# Fitting an antibody to the loops of frog MIF

A tryptophan, with the largest ring system a standard amino acid can offer, sits in a loop near the C-terminus of macrophage migration inhibitory factor (MIF) from Xenopus laevis. This protein is our target, and the binder is an antibody Fv, a pair of heavy and light variable domains.

Target sequence: PVFTIRTNVCRDSVPDTLLSDLTKQLAKATGKPAEYIAIHIVPDQIMSFGDSTDPCAVCSLCSIGKIGGPQNKSYTKLLCDILTKQLNIPANRVYINYYDLNAANVGWNGSTFA

Starting design: VH: EVQLVQSGAEVKKPGSSVKVSCKASGYTSNGFLIHWVRQAPGQGLEWIGEIDVEFGKTKYNQKFKDRATLTVDKSTSTAYMELSSLRSEDTAVYYCAREPIFGSDTDMDVWGQGTLVTVSS VL: DIQMTQSPSSVSASVGDRVTITCKASQSVGFQFAWYQQKPGKSPKLLIYKADSSQSGVPSRFSDSGSGTDFTLTISSLQPEDFATYFCQQSFFDEWTFGGGTKVEIK

Co-folded model of the target and the binder:
Amino acid sequence: PVFTIRTNVCRDSVPDTLLSDLTKQLAKATGKPAEYIAIHIVPDQIMSFGDSTDPCAVCSLCSIGKIGGPQNKSYTKLLCDILTKQLNIPANRVYINYYDLNAANVGWNGSTFA
Amino acid sequence: EVQLVQSGAEVKKPGSSVKVSCKASGYTSNGFLIHWVRQAPGQGLEWIGEIDVEFGKTKYNQKFKDRATLTVDKSTSTAYMELSSLRSEDTAVYYCAREPIFGSDTDMDVWGQGTLVTVSS
Amino acid sequence: DIQMTQSPSSVSASVGDRVTITCKASQSVGFQFAWYQQKPGKSPKLLIYKADSSQSGVPSRFSDSGSGTDFTLTISSLQPEDFATYFCQQSFFDEWTFGGGTKVEIK
Repeated sequence: PVFTIRTNVCRDSVPDTLLSDLTKQLAKATGKPAEYIAIHIVPDQIMSFGDSTDPCAVCSLCSIGKIGGPQNKSYTKLLCDILTKQLNIPANRVYINYYDLNAANVGWNGSTFA
Repeated sequence: EVQLVQSGAEVKKPGSSVKVSCKASGYTSNGFLIHWVRQAPGQGLEWIGEIDVEFGKTKYNQKFKDRATLTVDKSTSTAYMELSSLRSEDTAVYYCAREPIFGSDTDMDVWGQGTLVTVSS
Repeated sequence: DIQMTQSPSSVSASVGDRVTITCKASQSVGFQFAWYQQKPGKSPKLLIYKADSSQSGVPSRFSDSGSGTDFTLTISSLQPEDFATYFCQQSFFDEWTFGGGTKVEIK
């Protein structure tokens, strides 16, 4: 799985441990080994949410499987709690887009997962 | 198609060790865990542990942690389970099963045929 | 460790009957749950993983429901080939565990 956070929070406000915390929590939530989880944090962005430049985030979770209505609700609660606690972004100023990828369309280690 | 083919049945004495092999054949995709599960005669299923075929990282059921060793040989696409200090209670059919790291399947989707290990004096 | 309590331990039913098997986890396992079928002398087969997904080639008469701690497997119209033992299994925690099994016998 790949999780990306795009946010207007500045780089200096991103805790050093956030990458490893996200990796651990997503490994547990998805049941996928941490070695197969990639995290990308993109701070310092020009963004608005609801016509406001207060702290906000636009995120995506791309995964081969483990994407679905009930699971996505659980992921959203988990990830919003982390963004609130560690980046001070209110949950109502976060969007998370979920993408269920086909194994044939994801490359790794010189091949695809198909 | 992917098939997991296990080594043949074994008869062992108490206190000895057994090493069961599990060879993947046919088309294989990237990224697998190999799980080991046993079933004593007339009993349910018991998870022994897993191994990541790319990185060799293992997890074990705590019950077996001190006696079981899981290994993999990537060059031959073969996983191994070794169980030491055998007792009569270890008499069981031992299965290997694969779990794709990714895909819609997130559990043990392909199983080997099983290897009967009999521990008797 | 996580206990998976499966009930009933056995059931006798007629062709065409609706059969329900339940499984209770001692702690929440979220959505990381699966059902397996095992026929005598054969390896287990994955039937259903997580509440809304099934293995390819599984007949539509098999369905499941639940999340967290309480899960059910339903066979809507039992067929002669459904004689087997069924196991639930959790994969949420590092140590995977199975239920004790439910033997389904056709009258």

Every structure and binding outcome here is computed, and none is measured. Binder residues carry H: or L: for the heavy or light chain, and residues without a prefix belong to MIF. Numbering runs sequentially along each chain and follows no antibody scheme.

A script makes each candidate by adding substitutions to the reference, the best design so far. At the outset that is the starting design, which has no reliably predicted position on MIF.

## Around the first heavy-chain loop

H:N30K + H:F32Y + L:F31L likely makes a poorer binder than the reference, by prediction. CDR-H1 gains a positive charge and a hydroxyl, while CDR-L1 trades an aromatic ring for a branched chain. Neither design docks convincingly, so contacts cannot explain the drop, and the reference stays.

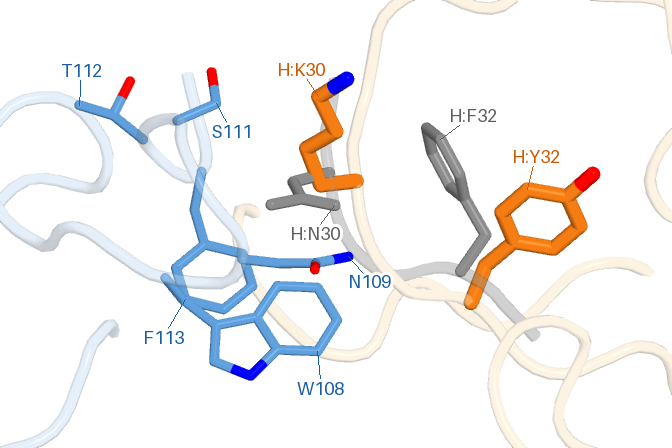
H:N30K + H:F32Y near Trp108, Asn109 and Phe113, with old side chains gray, new ones orange and target residues blue. In every panel, a dashed line is a polar contact in that particular model; the discussion ignores those that don't recur across predictions.

Relative to the reference, H:L33Y + H:S104D is expected to bind about the same. A phenol ring enters CDR-H1 and a carboxylate enters CDR-H3, but the antibody's placement remains uncertain. Neither substitution is kept.

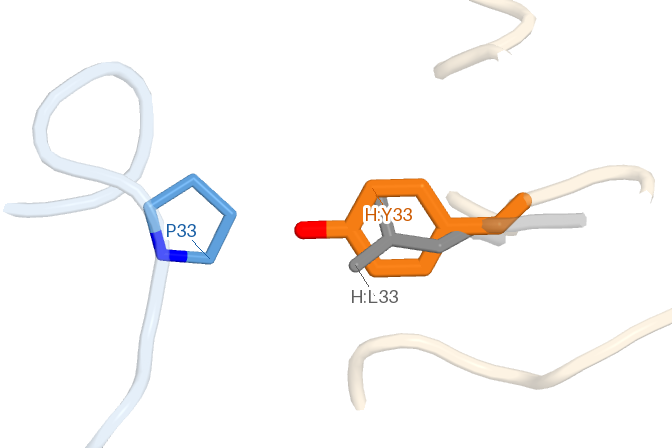
H:L33Y shown with the target's Pro33.

H:N30K + H:D107G + L:Q32N makes the modelled interaction neither stronger nor weaker than the reference's. It adds a lysine to CDR-H1, removes an acid from CDR-H3 and shortens an amide in CDR-L1. There is still no dependable interface to inspect, and the starting design stands.

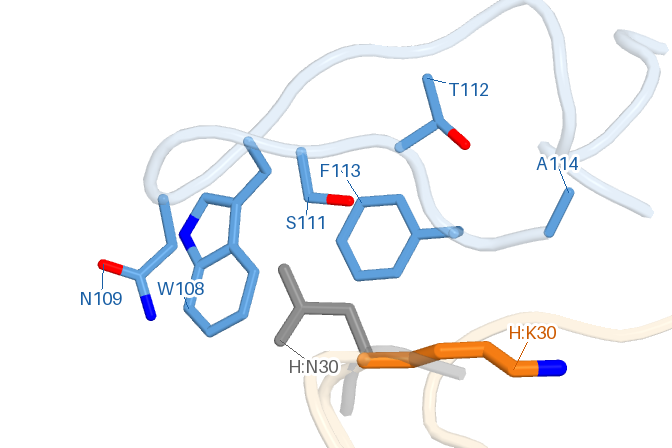
H:N30K beside target residues including Trp108, Asn109 and Phe113.

The prediction is that H:G31Y strengthens binding. Where CDR-H1 had no side chain, a tyrosine now rests against Trp108 and Phe113, and the complex takes on a defined arrangement. These two loop aromatics offer broad, largely nonpolar surfaces, so a ring that meets both plausibly anchors the antibody. The substitution acts alone and earns the credit, and this candidate becomes the reference.

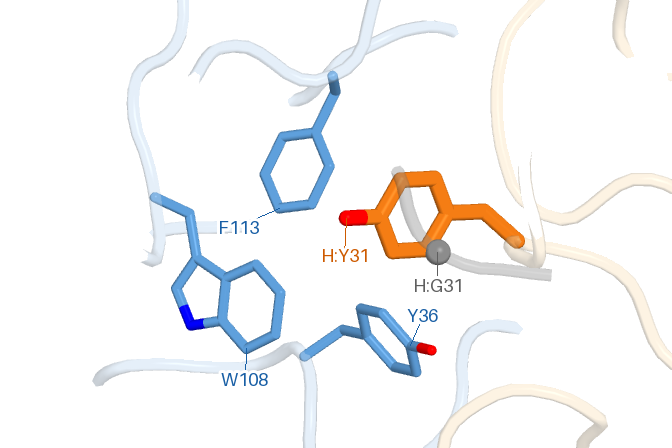
H:G31Y with the target's Tyr36, Trp108 and Phe113.

## From Tyr36 to Lys66

Judged against the reference, the H:I101E + L:K50Q variant's predicted hold on MIF is looser. In CDR-H3, H:Ile101 lies against Pro33 and Tyr36 while its backbone hydrogen-bonds to Lys32. In CDR-L2, L:Lys50 sits near the like-charged Lys66. With both replaced, the complex loses its defined arrangement. Putting a carboxylate against proline and tyrosine rings may cost more than easing the lysine repulsion returns, though the two effects cannot be separated. Both substitutions are dropped.

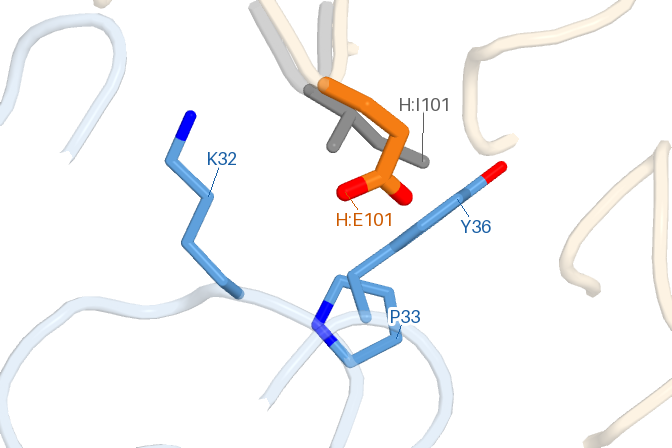
H:I101E with the target's Lys32, Pro33 and Tyr36.

H:F55L + H:G103S + H:D105V likely gives a better binder than the reference, as modelled. In CDR-H2, H:Leu55 keeps the phenylalanine's contacts with Glu35 and Tyr36 but not Trp108. In CDR-H3, H:Ser103 brushes Lys32 as well as Ile64 and Gly65, while H:Val105 gives up the aspartate's packing against Gly65 and Lys66 and its bond to the Lys66 backbone.

Lys66 finds other partners: H:Thr106 now packs against it and hydrogen-bonds to it, and L:Lys50 makes contact too. That rearrangement may underlie the gain, but no single substitution can claim it. All three carry forward.

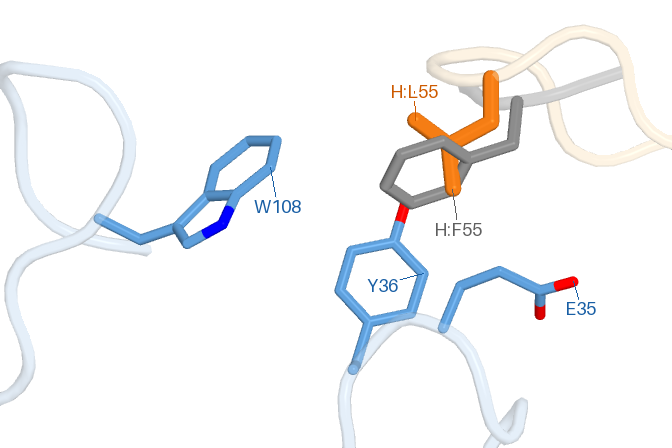
H:F55L with the target's Glu35, Tyr36 and Trp108.

## The Trp108 surface

Relative to the reference, H:Y31L + H:E99L is predicted to bind worse. H:Leu31 still reaches Trp108 and Phe113, and in CDR-H3, H:Leu99 loses only the glutamate's glancing contact with Gly31. Elsewhere, H:Glu54 leaves Trp108, L:Tyr49 replaces H:Thr106 at Lys66, and L:Phe93 meets Lys28. A flat ring may suit the aromatic pair better than leucine does, although the second substitution could also be responsible. The reference stays.

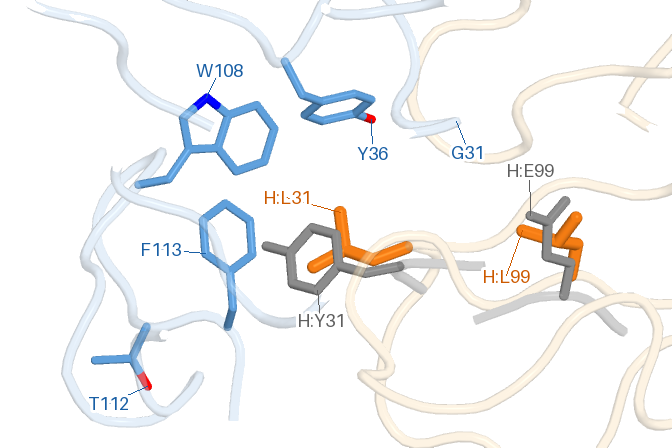
H:Y31L + H:E99L with target residues including Gly31, Trp108 and Phe113.

H:E54V makes the computed interaction neither stronger nor weaker than the reference's. Valine at this CDR-H2 position leans on Trp108 as glutamate does, suggesting that the contact needs no charge. The light chain shifts, with L:Ala51 engaging Lys66 and Gln71 while L:Phe31 leaves Ser74 and L:Lys50 leaves Lys66. The valine is not kept.

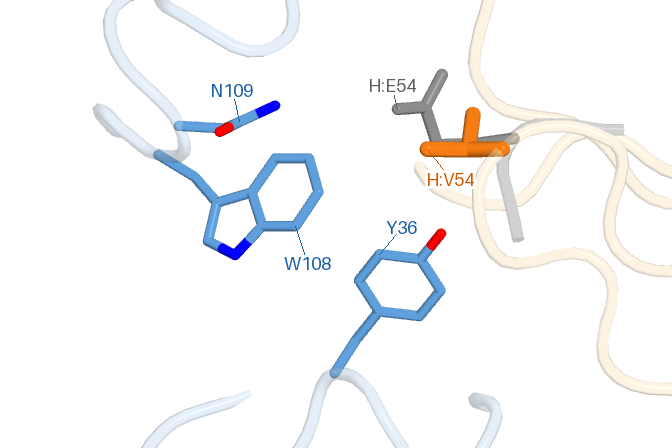
H:E54V with the target's Tyr36, Trp108 and Asn109.

## Between Ile64 and Phe113

The expectation is that H:F102I + L:K50G leaves binding about unchanged. In CDR-H3, isoleucine meets the same Tyr36, Ile64 and Phe113 as phenylalanine. L:Gly50 removes the charge repulsion with Lys66, along with most of the contact. The backbone hydrogen bond to Lys32 passes from H:Ile101 to H:Ser103, H:Glu54 trades Trp108 for a bond to Asn109, and H:Thr106 loses its bond to Lys66. These exchanges may simply cancel, and the reference stands.

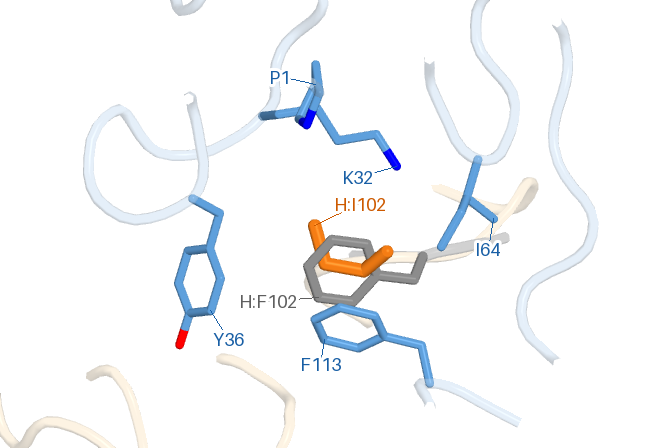
H:F102I among target residues including Tyr36, Ile64 and Phe113.

Judged against the reference, the H:F102G variant's modelled hold is firmer. The ring that pressed against Tyr36, Ile64 and Phe113 is gone, and glycine only grazes Ile64, Ala103 and Phe113. H:Leu55 now reaches Trp108, H:Glu54 bonds to Asn109, and H:Ser103 takes over the backbone bond to Lys32. H:Ile101 slips off Pro33, and L:Phe31 off Ser74.

Glycine's small size or flexibility may let the surrounding residues settle more comfortably. The Lys32 handover is unlikely to be the whole explanation, since the isoleucine candidate shows it without a gain. This candidate is the new reference.

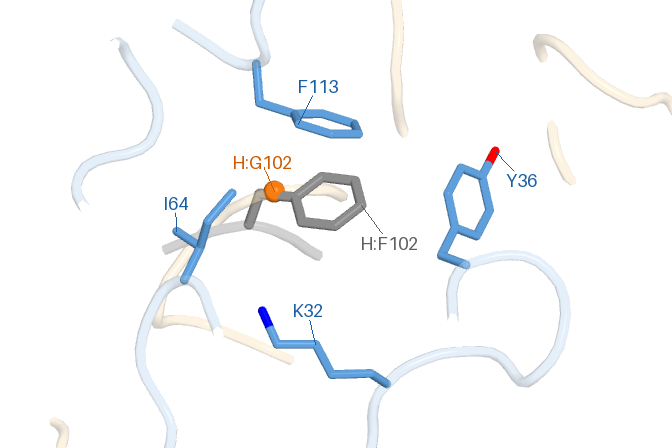
H:F102G with the target's Lys32, Tyr36, Ile64 and Phe113.

H:S29G + H:G102K is predicted to make a far poorer binder than the reference. H:Gly29 loses the serine's faint contacts with Phe113 and Ala114, while H:Lys102 lies against Phe113. H:Ile101 regains its bond to Lys32 and contacts form at Pro33 and Ser74, but H:Leu55 leaves Trp108 and L:Gln32 leaves Gly31. A long, charged side chain in nonpolar surroundings is a plausible cause, though the CDR-H1 glycine may contribute. Neither is kept.

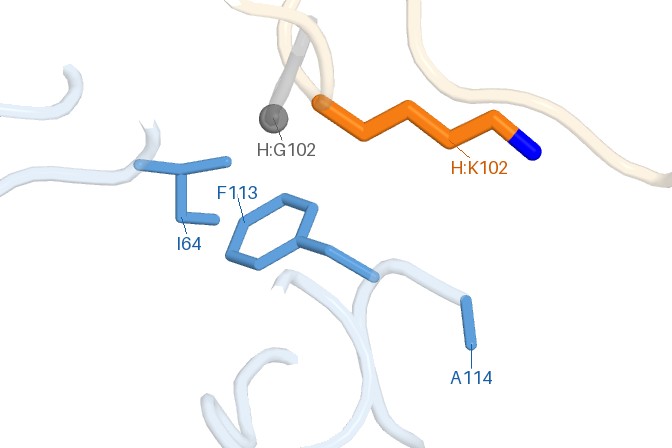
H:G102K with the target's Ile64, Phe113 and Ala114.

## The Lys66 backbone and the aromatic patch

Relative to the reference, H:E54F + H:S104D is expected to bind slightly better. H:Phe54 keeps the Trp108 contact but gives up glutamate's bond to Asn109. Where H:Ser104 only skimmed Ile64, Gly65 and Lys66, aspartate sits against Gly65 and hydrogen-bonds to the Lys66 backbone, a natural role for a carboxylate. H:Tyr31 loses Phe113 and H:Leu55 loses Trp108, which may limit the gain. Neither substitution is tested alone, and H:S104D brought no evident benefit when paired with H:L33Y in the starting design. Both carry forward.

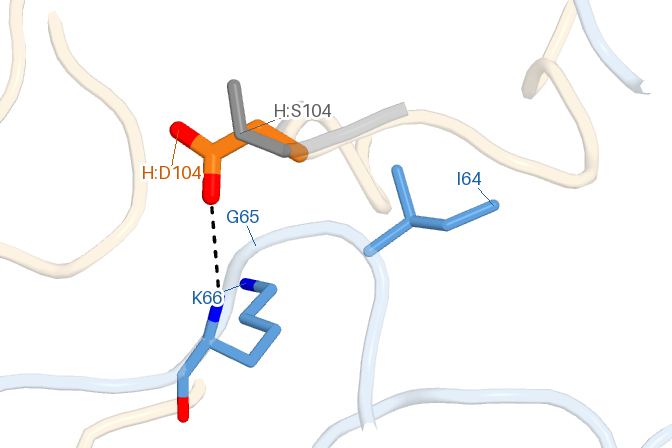
H:S104D with the target's Ile64, Gly65 and Lys66.

H:Y31F + L:F92Y makes the predicted interaction neither stronger nor weaker than the reference's. H:Phe31 loses the hydrogen bond that tyrosine now makes to Asn109, but keeps Trp108 and recovers Phe113. In CDR-L3, either ring rests on Lys28, and elsewhere L:Gln32 gains a bond to Lys66. The rings seem to matter more than their hydroxyls. The reference is unchanged.

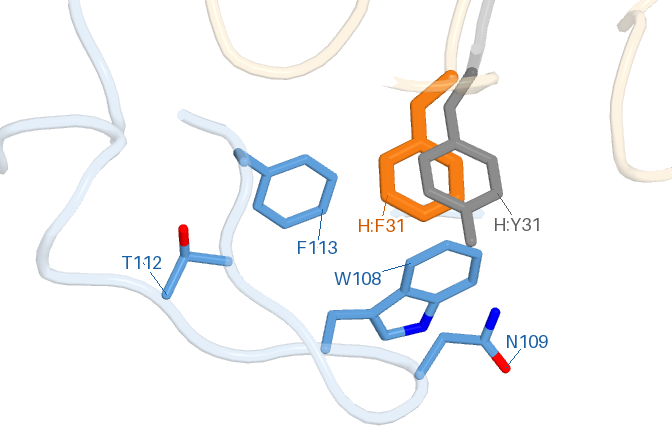
H:Y31F with the target's Trp108, Asn109, Thr112 and Phe113.

The prediction is that H:G102Y greatly weakens binding. Tyrosine turns glycine's light touch into packing against Tyr36, Ile64 and Phe113. H:Ile101 returns to Lys32 and Pro33, and L:Gln32 bonds to the Thr30 backbone. These added contacts do not explain the loss, but the result agrees with the earlier benefit of removing phenylalanine: bulk here may force CDR-H3 into a less favorable shape. Glycine stays.

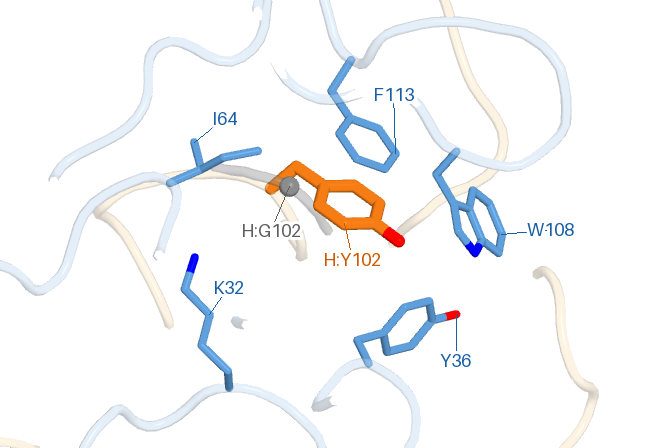
H:G102Y among target residues including Tyr36, Ile64 and Phe113.

## The whole interface

The best design carries H:G31Y + H:E54F + H:F55L + H:F102G + H:G103S + H:S104D + H:D105V, with the light chain unchanged. It is predicted to bind far better than the start, with moderate confidence in its interface.

Final design: VH: EVQLVQSGAEVKKPGSSVKVSCKASGYTSNYFLIHWVRQAPGQGLEWIGEIDVFLGKTKYNQKFKDRATLTVDKSTSTAYMELSSLRSEDTAVYYCAREPIGSDVTDMDVWGQGTLVTVSS VL: DIQMTQSPSSVSASVGDRVTITCKASQSVGFQFAWYQQKPGKSPKLLIYKADSSQSGVPSRFSDSGSGTDFTLTISSLQPEDFATYFCQQSFFDEWTFGGGTKVEIK

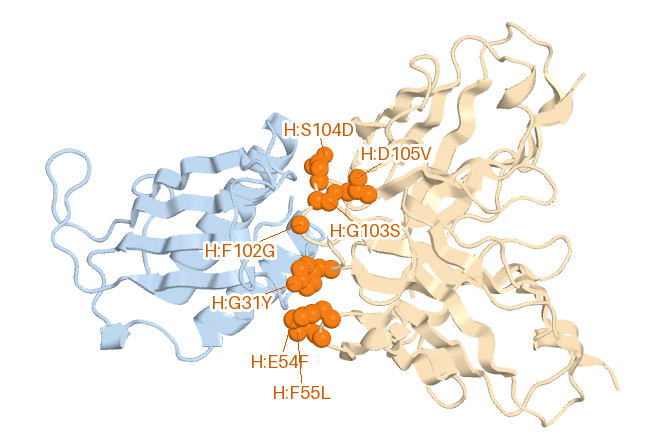
The final complex, with MIF pale blue, the binder pale orange and side chains that differ from the start as orange spheres.

The predictions favor an aromatic ring at H:31 against Trp108, with tyrosine best supported and phenylalanine apparently comparable. H:54 meets the same tryptophan but is more forgiving, accepting glutamate, valine or phenylalanine. Tyr36 takes nonpolar packing from H:Leu55 and H:Ile101 and a hydrogen bond from H:Asp52, while H:Lys57 forms a salt bridge with Glu35, although those last two binder positions are never varied.

Around MIF's Lys32 and Lys66, the favored design supplies hydrogen bonds: the H:Ser103 backbone to Lys32, H:Asp104 to the Lys66 backbone and H:Thr106 to Lys66. The light chain covers the helical edge, with L:Phe31 on Pro70 and Gln71, L:Phe92 on Lys28 and L:Gln32 bonded to the Ala29 backbone.

Glutamate at H:101 and leucine at H:31 look unfavorable, though each appears only alongside another substitution. The clearest thing to avoid is a large side chain at H:102, where the predictions favor glycine even though bigger residues touch more of the target.